Side-chain preferences of an antibody Fv modelled against a WYL domain-containing protein

The target, a WYL domain-containing protein or one domain of it, had the sequence: MERITEDQIARLVTFVYARISDADSLQEEGARRMVTALRVMADKQVAAVRYYRASPSDGTGAVEVHAIASWNLLVSVAHIWRDHSEFPADAAMETFEFDAEDPLRPAP

The starting antibody Fv had the sequence: VH: EVQLVESGGGLVQPGRSLRLSCAASGFTLSYDLMNWVRQAPGKGLEWVSGILIAADLISYADSVQGRFTISRDNGKNSLYLQMNSLRAEDTALYFCAKRIPGGSSSTSLGVWGQGTMVTVSS VL: QSELTQPRSVSGSPGQSVTISCTGSSSNIGGGYSVHWYQQHPGKAPKLLISGNSNRPSGVPDRFSGSKSGNTASLTISGLQAEDEADYYCQSAKGSGSSSVFGTGTDVTVL

Modelled complex:
């Protein structure tokens, strides 16, 4: 999976976890539970992006679709802070574009 | 109160190993990008290594790749830098650093420890 | 050799403005990575002055300002004061985004 690079994942994940951690100073129990829940959800998507990115293609596009779906979910979370000065410039939604030779290649 | 305290520096011979520690308090270590930065006497700042534990992301400067290993202590809110095959050019004051809590930046270094001195000399 | 180049030194009289440049490439500053600035007095840990190109953390005087254009970032100190005599460093992520680099450093002298 070459379209979602390790560099892009590193930038996006660093940004997202920092934004969630901005709430660590909240003392109220409901707020702390919400931070914990967001971290659990982010952890799952990070693991999924990395897993499917490293998975061999089976020629059907299924691995690629899963990688893009998990990436797009993380991008969607990051977009809550899209006005943040450090919002990653490469945090853009990917689209699945079927091409039997290179199904994740963006359209020209 | 967010604090970082480095320890483990000392005088070692070239080719030997040393482990630095960074004790963290006032925040959850796993979810912030943590950094080691060094400064040789009379020289500038050099980024050494970074880790975002929750994302399993680790990076190293080219100058230390393959010799240094950044890690964390399970059960303590502490970060380690294992330094193997030490060279004279690794002589420096070593800081751990992270972003300001509640700050606007993910990658800026607003919280610094006092540093721990590593001297590599025959 | 550092991937972020700064002038070795700059100087100014009290009340004047000085500008420190930080020049990188498309693999760091020019690749959309934010630039951060640090002040360091002798014997002290660095202090964050500017984050995210232009944001001042709480407690940093408004005479410090930052900007970025293309491959170059700038730190401007207006109304120069004696305590501004220090070393200044820029910093950016690079290439992989998981790595970082500091600039070569600039010695600011107040005349």
């Amino acid at each position: 999976m070459e379209r979602i690079t390790e560099d892009q994942i590193a930038r996006l994940v660093t940004f997202v976890y920092a934004r969630i951690s901005d709430a660590d100073s909240l003392q109220e129990e409901g707020a702390r539970r919400m931070v914990t829940a967001l971290r659990v959800m982010a952890d799952k998507q990070v693991a999924a992006v990395r897993y499917y990115r490293a998975s061999p293609s089976d020629g059907t596009g299924a691995v690629e679709v899963h990688a893009i779906a998990s990436w797009n979910l993380l991008v969607s979370v990051a977009h809550i802070w899209r006005d943040h000065s450090e919002f990653p410039a490469d945090a853009a939604m990917e689209t699945f574009e079927f091409d039997a030779e290179d199904p994740l290649r963006p359209a020209p | 109160e967010v604090q970082l305290v480095e320890s483990g520096g000392g005088l070692v011979q070239p080719g030997r190993s040393l482990r630095l520690s960074c004790a963290a308090s006032g925040f959850t270590l796993s979810y912030d990008l943590m950094n080691w930065v060094r400064q040789a006497p009379g020289k500038g700042l050099e980024w050494v290594s970074g880790i975002l534990i929750a994302a399993d992301l680790i990076s190293y400067a080219d100058s230390v790749q393959g010799r240094f290993t950044i890690s964390r202590d399970n059960g303590k809110n502490s970060l380690y830098l294992q330094m193997n095959s030490l060279r004279a050019e690794d002589t420096a004051l070593y800081f751990c650093a992270k972003r300001i809590p509640g700050g606007s930046s993910s990658t800026s270094l607003g919280v610094w420890g006092q540093g721990t001195m590593v001297t590599v000399s025959s | 050799q550092s991937e972020l180049t700064q002038p070795r030194s700059v100087s100014g009289s009290p009340g004047q403005s000085v500008t420190i440049s930080c020049t990188g490439s498309s693999s760091n500053i020019g690749g959309g990575y934010s630039v951060h600035w640090y002040q360091q007095h002798p014997g002290k840990a660095p202090k964050l002055l500017i984050s995210g190109n232009s944001n001042r953390p709480s407690g940093v005087p408004d005479r410090f300002s930052g900007s970025k254009s293309g491959n170059t970032a700038s730190l401007t100190i207006s109304g120069l004061q004696a305590e501004d005599e220090a070393d200044y460093y820029c910093q950016s992520a690079k290439g992989s985004g998981s790595s970082s680099v500091f600039g070569t450093g600039t010695d600011v002298t107040v005349l």

The site was largely helical, with a small nonpolar patch amid charged residues. Heavy L33, L52, A54, A55 and L57 covered the patch, formed by target A10, V13, T14 and Y17. The third heavy-chain loop reached target A18, R19, D22, H84 and E86, while the light chain met target D7, R11 and E86. Binder residues are labelled heavy or light and numbered sequentially along each chain. Every structure and binding outcome described here was computed rather than measured.

The predicted interaction with the target suffered in the mutant carrying heavy G102->L and T107->Y. The original residues had only grazed the target, the glycine at D22 and the threonine at T14 and E86. The mutant could not be placed reliably, perhaps because the loop lacked room for two bulky side chains.

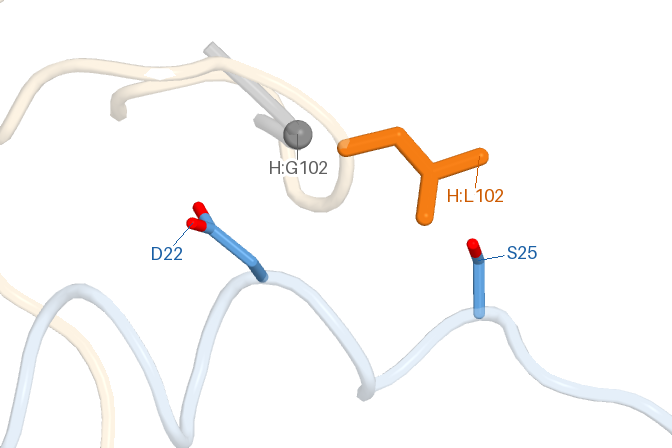
Heavy G102->L is shown near target D22 and S25, with the old residue gray, the new one orange and target residues blue. Throughout, dashed lines are the polar contacts of just the one model drawn; the text goes by what most predictions agree on, which may be fewer bonds.

With heavy S106->N and light H36->R present, the binder's hold was predicted to loosen. Heavy S106 had hydrogen-bonded to target R19 and E86, and light H36 had lain at the edge of that glutamate. Although arginine could in principle pair with it, no dependable binding geometry emerged.

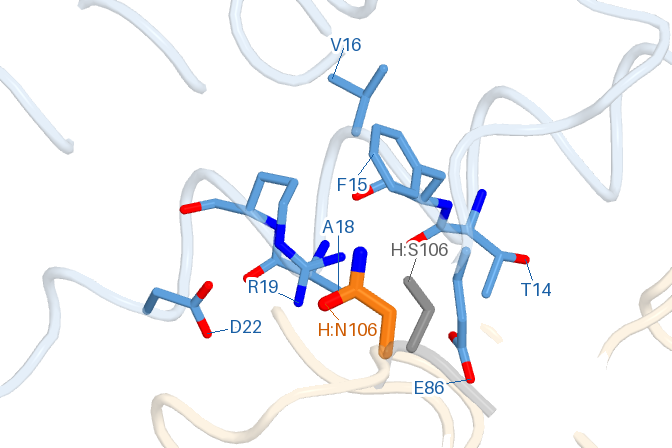
Heavy S106->N is laid onto the earlier pose near target T14, R19 and E86.

For heavy L33->T and L57->Y with light S96->R, predicted binding went down. The leucines had rested against target T14 and A10, respectively, and the serine backbone had bonded to target D7. The new contacts were uncertain, but disturbed nonpolar packing was one plausible cost.

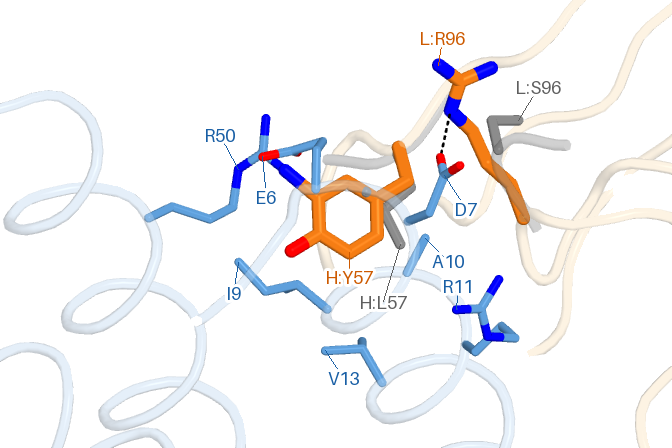
Heavy L57->Y and light S96->R are shown with target D7, A10, V13 and R50.

Against the target, the heavy Y31->A and L57->H mutant was predicted to perform worse than the running best. Heavy Y31 had lain against target Y17 and R39 and hydrogen-bonded to D43. Alanine lacks both ring and hydroxyl, while histidine is a more polar partner for target A10. Either could have contributed, as the mutant's placement was unresolved.

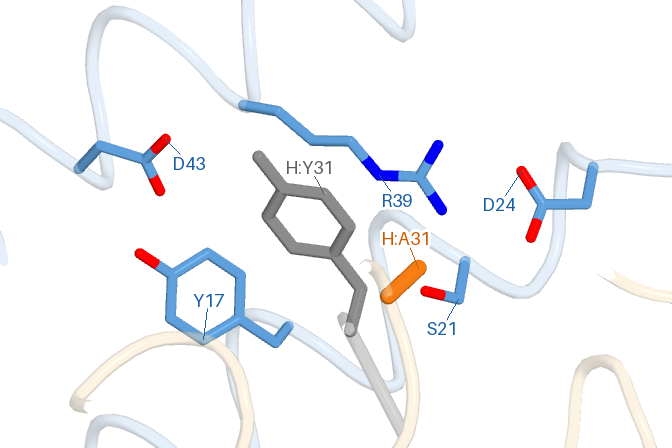
Heavy Y31->A is laid onto the earlier pose near target Y17, R39 and D43.

The modelled interaction suffered with heavy A54->M and R99->I plus light G97->H. Heavy R99 had bonded to the backbone of target A18 and formed a salt bridge with D22, despite the like charge of target R19 nearby. An isoleucine side chain can do neither. The other mutations added bulk where small residues had faced target Y17 and the D7, A10 and R11 cluster, and no convincing complex resulted.

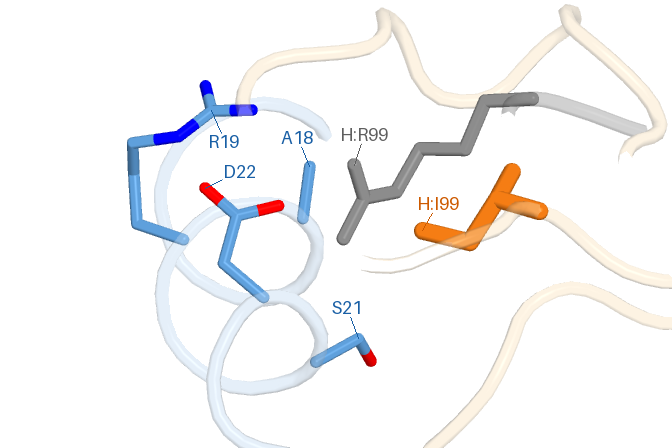
Heavy R99->I is shown with target A18, R19 and D22.

Given heavy D32->S, heavy S106->N and light S96->P, the binder's hold was expected to loosen. The aspartate had only brushed target S21, whereas the serines had supplied hydrogen bonds to target R19, E86 and D7. Proline may have constrained the backbone facing target D7, though the model was too uncertain to show this.

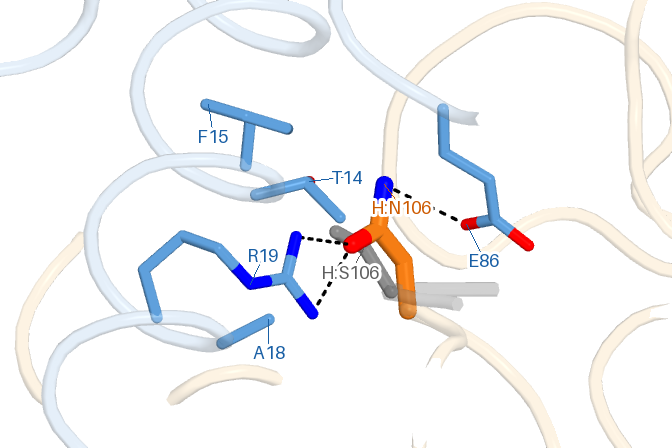
Heavy S106->N is shown with target T14, R19 and E86.

For heavy G102->A and light G31->I, computed binding went down. These glycines had made marginal contact with target D22 and R11, respectively, and the mutant had no trustworthy orientation. The contacts did not explain the result.

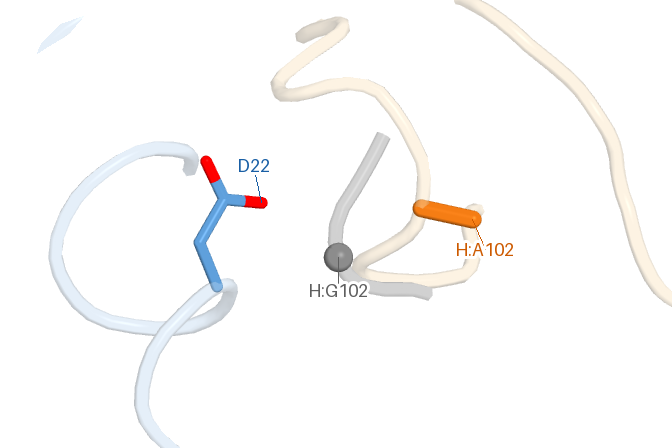
Heavy G102->A is shown with target D22.

The heavy Y31->F and T107->F mutant performed worse than the running best in the predictions. Phenylalanine kept the ring at heavy 31 but removed the hydroxyl suited to bonding with target D43. A second ring at heavy 107 might have crowded target T14 or E86, but neither effect could be confirmed without a reliable structure.

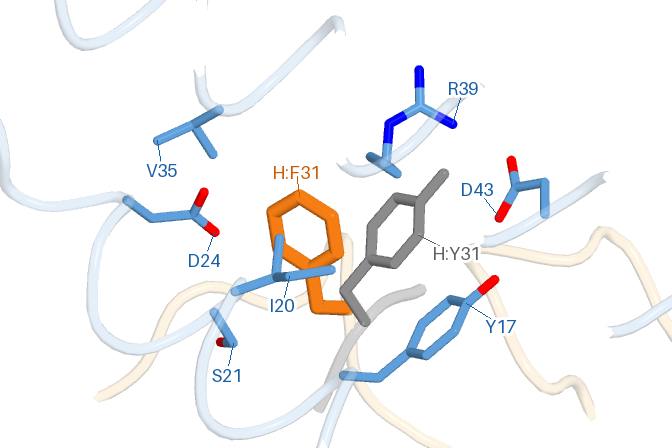
Heavy Y31->F is shown with target Y17, R39 and D43.

The predicted interaction suffered with heavy R99->V and G103->A. Valine could not reproduce the salt bridge to target D22, while the glycine had merely skirted target R19 and D22. The lost charge seemed the likelier cause, although the binding mode remained unclear.

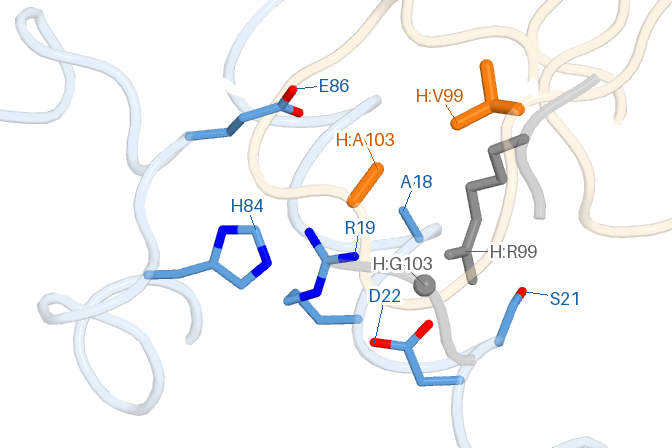
Heavy R99->V and G103->A are laid onto the earlier pose near target A18, R19 and D22.

With heavy D32->E, light S96->Y and light G97->T present, the binder's hold was predicted to tighten. Light Y96 traded a backbone bond to target D7 for packing across E6, D7 and A10. Where glycine had scarcely made contact, light T97 bonded to target D7 through both backbone and side chain and settled against A10 and R11. Heavy E32 stayed peripheral to target S21, so the light-chain pair probably mattered more, though it was not tested separately. Elsewhere, heavy G102 and light Y33 gained hydrogen bonds to target D22 and D7, respectively, while heavy S104 and S106 lost theirs to target H84 and R19. All three mutations were carried forward.

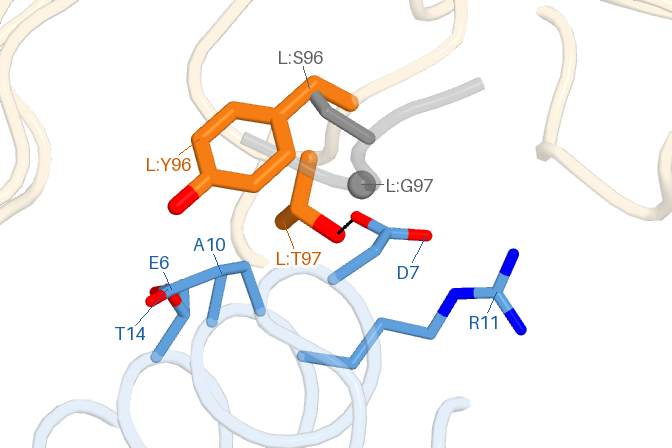
Light G97->T and S96->Y are shown with target E6, D7, A10 and R11.

For heavy Y31->E and S105->R, predicted binding went down sharply. The first mutation substituted an acid for the tyrosine bonded to target D43, which suggested charge repulsion as well as lost packing. The second replaced a serine bonded to target E86. No credible arrangement was found for the new residues.

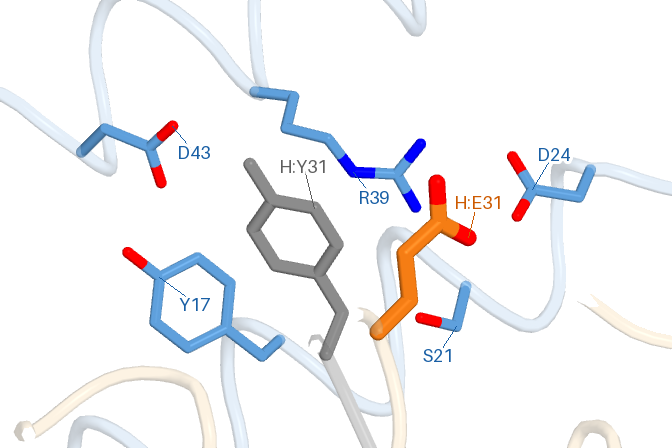
Heavy Y31->E is laid onto the earlier pose near target Y17, R39 and D43.

Against the target, the mutant with heavy S104->G, heavy S106->N and light K94->D was predicted to perform far worse than the running best. Heavy S106 had bonded to target E86, and heavy S104 had lightly touched the same loop. Light K94 had no lasting target contact, so its charge reversal may have acted indirectly. The poorly defined complex left the cause open.

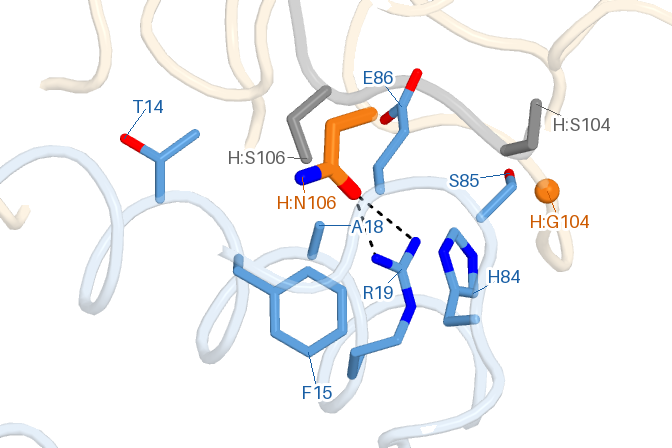
Heavy S106->N and S104->G are shown with target R19, H84, S85 and E86.

The modelled interaction suffered greatly with heavy L33->I and light G95->D. The leucine had leaned on target T14, and the glycine had bordered target D7. Isoleucine branches closer to the backbone and aspartate could repel target D7, but both explanations remained inferences because the mutant could not be positioned with confidence.

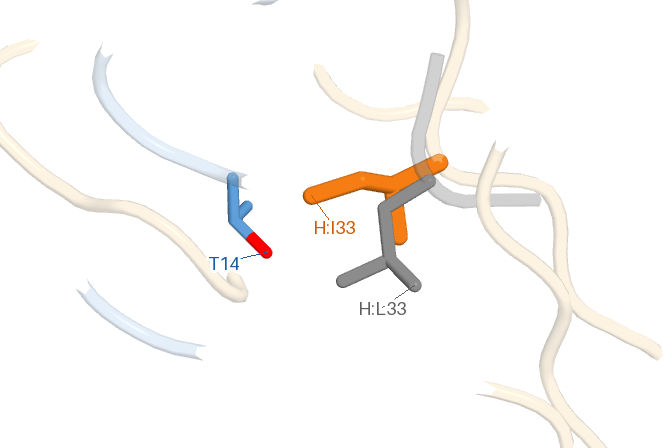
Heavy L33->I is laid onto the earlier pose near target T14.

Given heavy L57->M, heavy G102->R and light N55->L, the binder's hold was expected to loosen. Heavy L57 had covered target A10, the heavy G102 backbone had bonded to target D22, and light N55 had skimmed target S85. The new geometry was indeterminate, but any attraction between arginine and target D22 evidently did not rescue the combination.

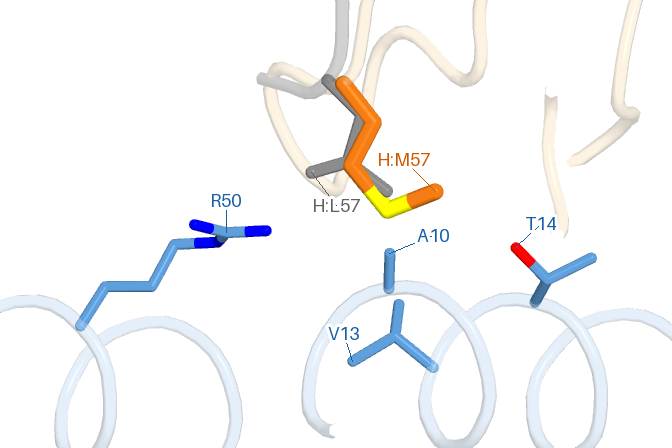
Heavy L57->M is shown with target A10, V13, T14 and R50.

For heavy S106->N with light S98->I, predicted binding went up. Asparagine exchanged the serine's bonds to target E86 for one to R19. Light I98 just reached target A10 and T14, where serine had made no consistent contact, and heavy A55 lost its packing against target V13. Both mutations were kept. The earlier setbacks involving heavy S106->N may therefore have reflected the mutations accompanying it.

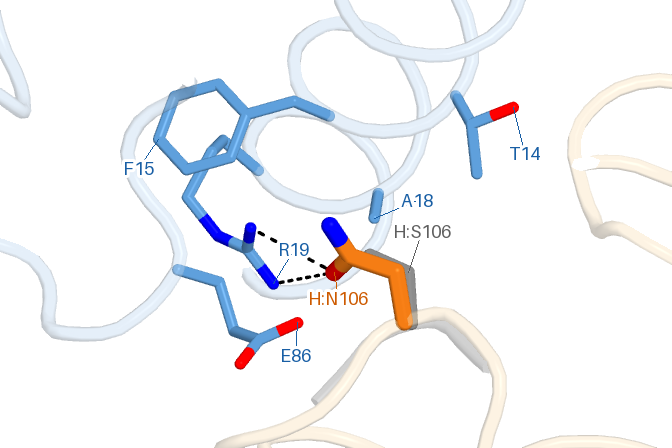
Heavy S106->N is shown with target T14, A18, R19 and E86.

The heavy G103->Q and S104->G mutant was predicted to perform better than the running best. The old residues had made glancing contacts around target R19 and H84 to E86. Neither replacement engaged the target steadily, and heavy L33 lost its packing against target T14. The contacts thus did not explain the gain, though shifting the glycine may have eased the loop's conformation. Both mutations were carried forward.

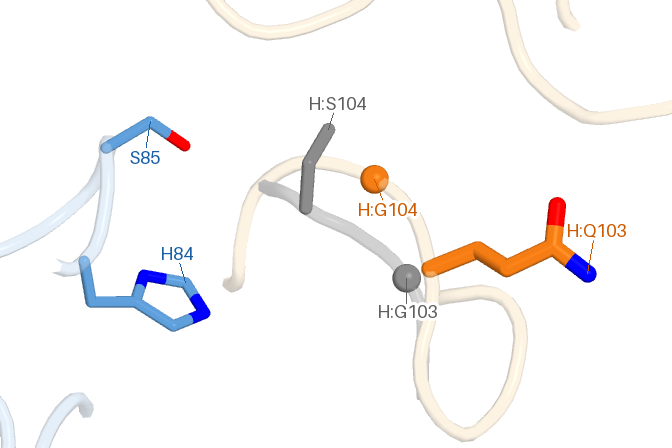
Heavy S104->G and G103->Q are shown with target H84 and S85.

With heavy Y31->F, heavy R99->Q and light Y33->N, the predicted interaction suffered severely. These mutations removed the hydroxyl facing target D43, the charge paired with target D22, and a tyrosine that had bonded to target D7 and lain against R11. No reliable complex emerged, plausibly because separate parts of the interface were disturbed at once.

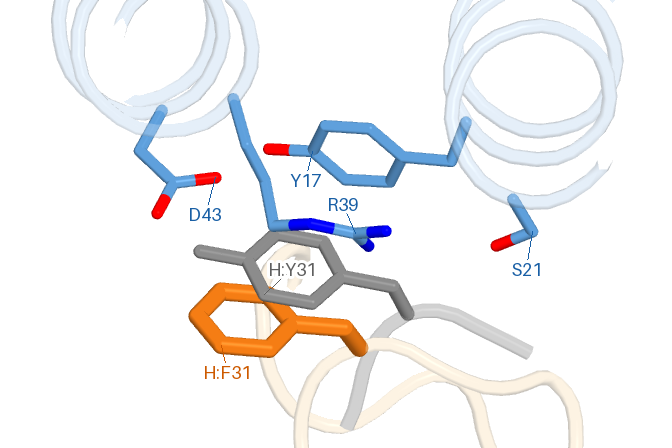
Heavy Y31->F is shown with target Y17, R39 and D43.

The best design overall combined heavy D32->E, G103->Q, S104->G and S106->N with light S96->Y, G97->T and S98->I. It was predicted to bind far better than the start, and its interface was modelled with confidence.

Its sequence was: VH: EVQLVESGGGLVQPGRSLRLSCAASGFTLSYELMNWVRQAPGKGLEWVSGILIAADLISYADSVQGRFTISRDNGKNSLYLQMNSLRAEDTALYFCAKRIPGQGSNTSLGVWGQGTMVTVSS VL: QSELTQPRSVSGSPGQSVTISCTGSSSNIGGGYSVHWYQQHPGKAPKLLISGNSNRPSGVPDRFSGSKSGNTASLTISGLQAEDEADYYCQSAKGYTISSVFGTGTDVTVL

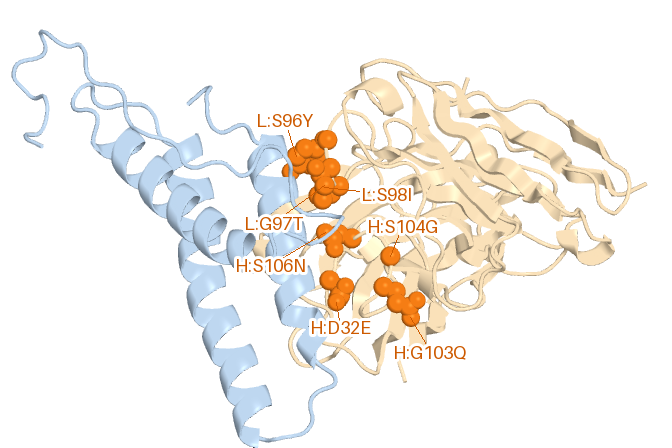
The final complex is shown with the target pale blue, the binder pale orange and the side chains that differ from the start as orange spheres.

Taken together, the predictions favored residues that combined packing with polar bonding. These were tyrosine at heavy 31 for target Y17, R39 and D43, and arginine at heavy 99 for target A18 and D22. Around target D7, A10 and R11, they favored tyrosines at light 33 and 96 with threonine at light 97. Nonpolar heavy L52, A54 and L57 covered the patch from target A10 to Y17, while the heavy A55 backbone and acidic heavy D56 engaged target R50. In the third heavy-chain loop, G102 offered its backbone to target D22, and the small polar S105 and N106 bonded to target E86 and R19, respectively.

The predictions disfavored combinations that replaced heavy Y31, L33, L57 or R99, enlarged heavy G102 or T107, or put acids at light 94 or 95. Because every mutant carried several mutations, these preferences for individual positions remained inferences.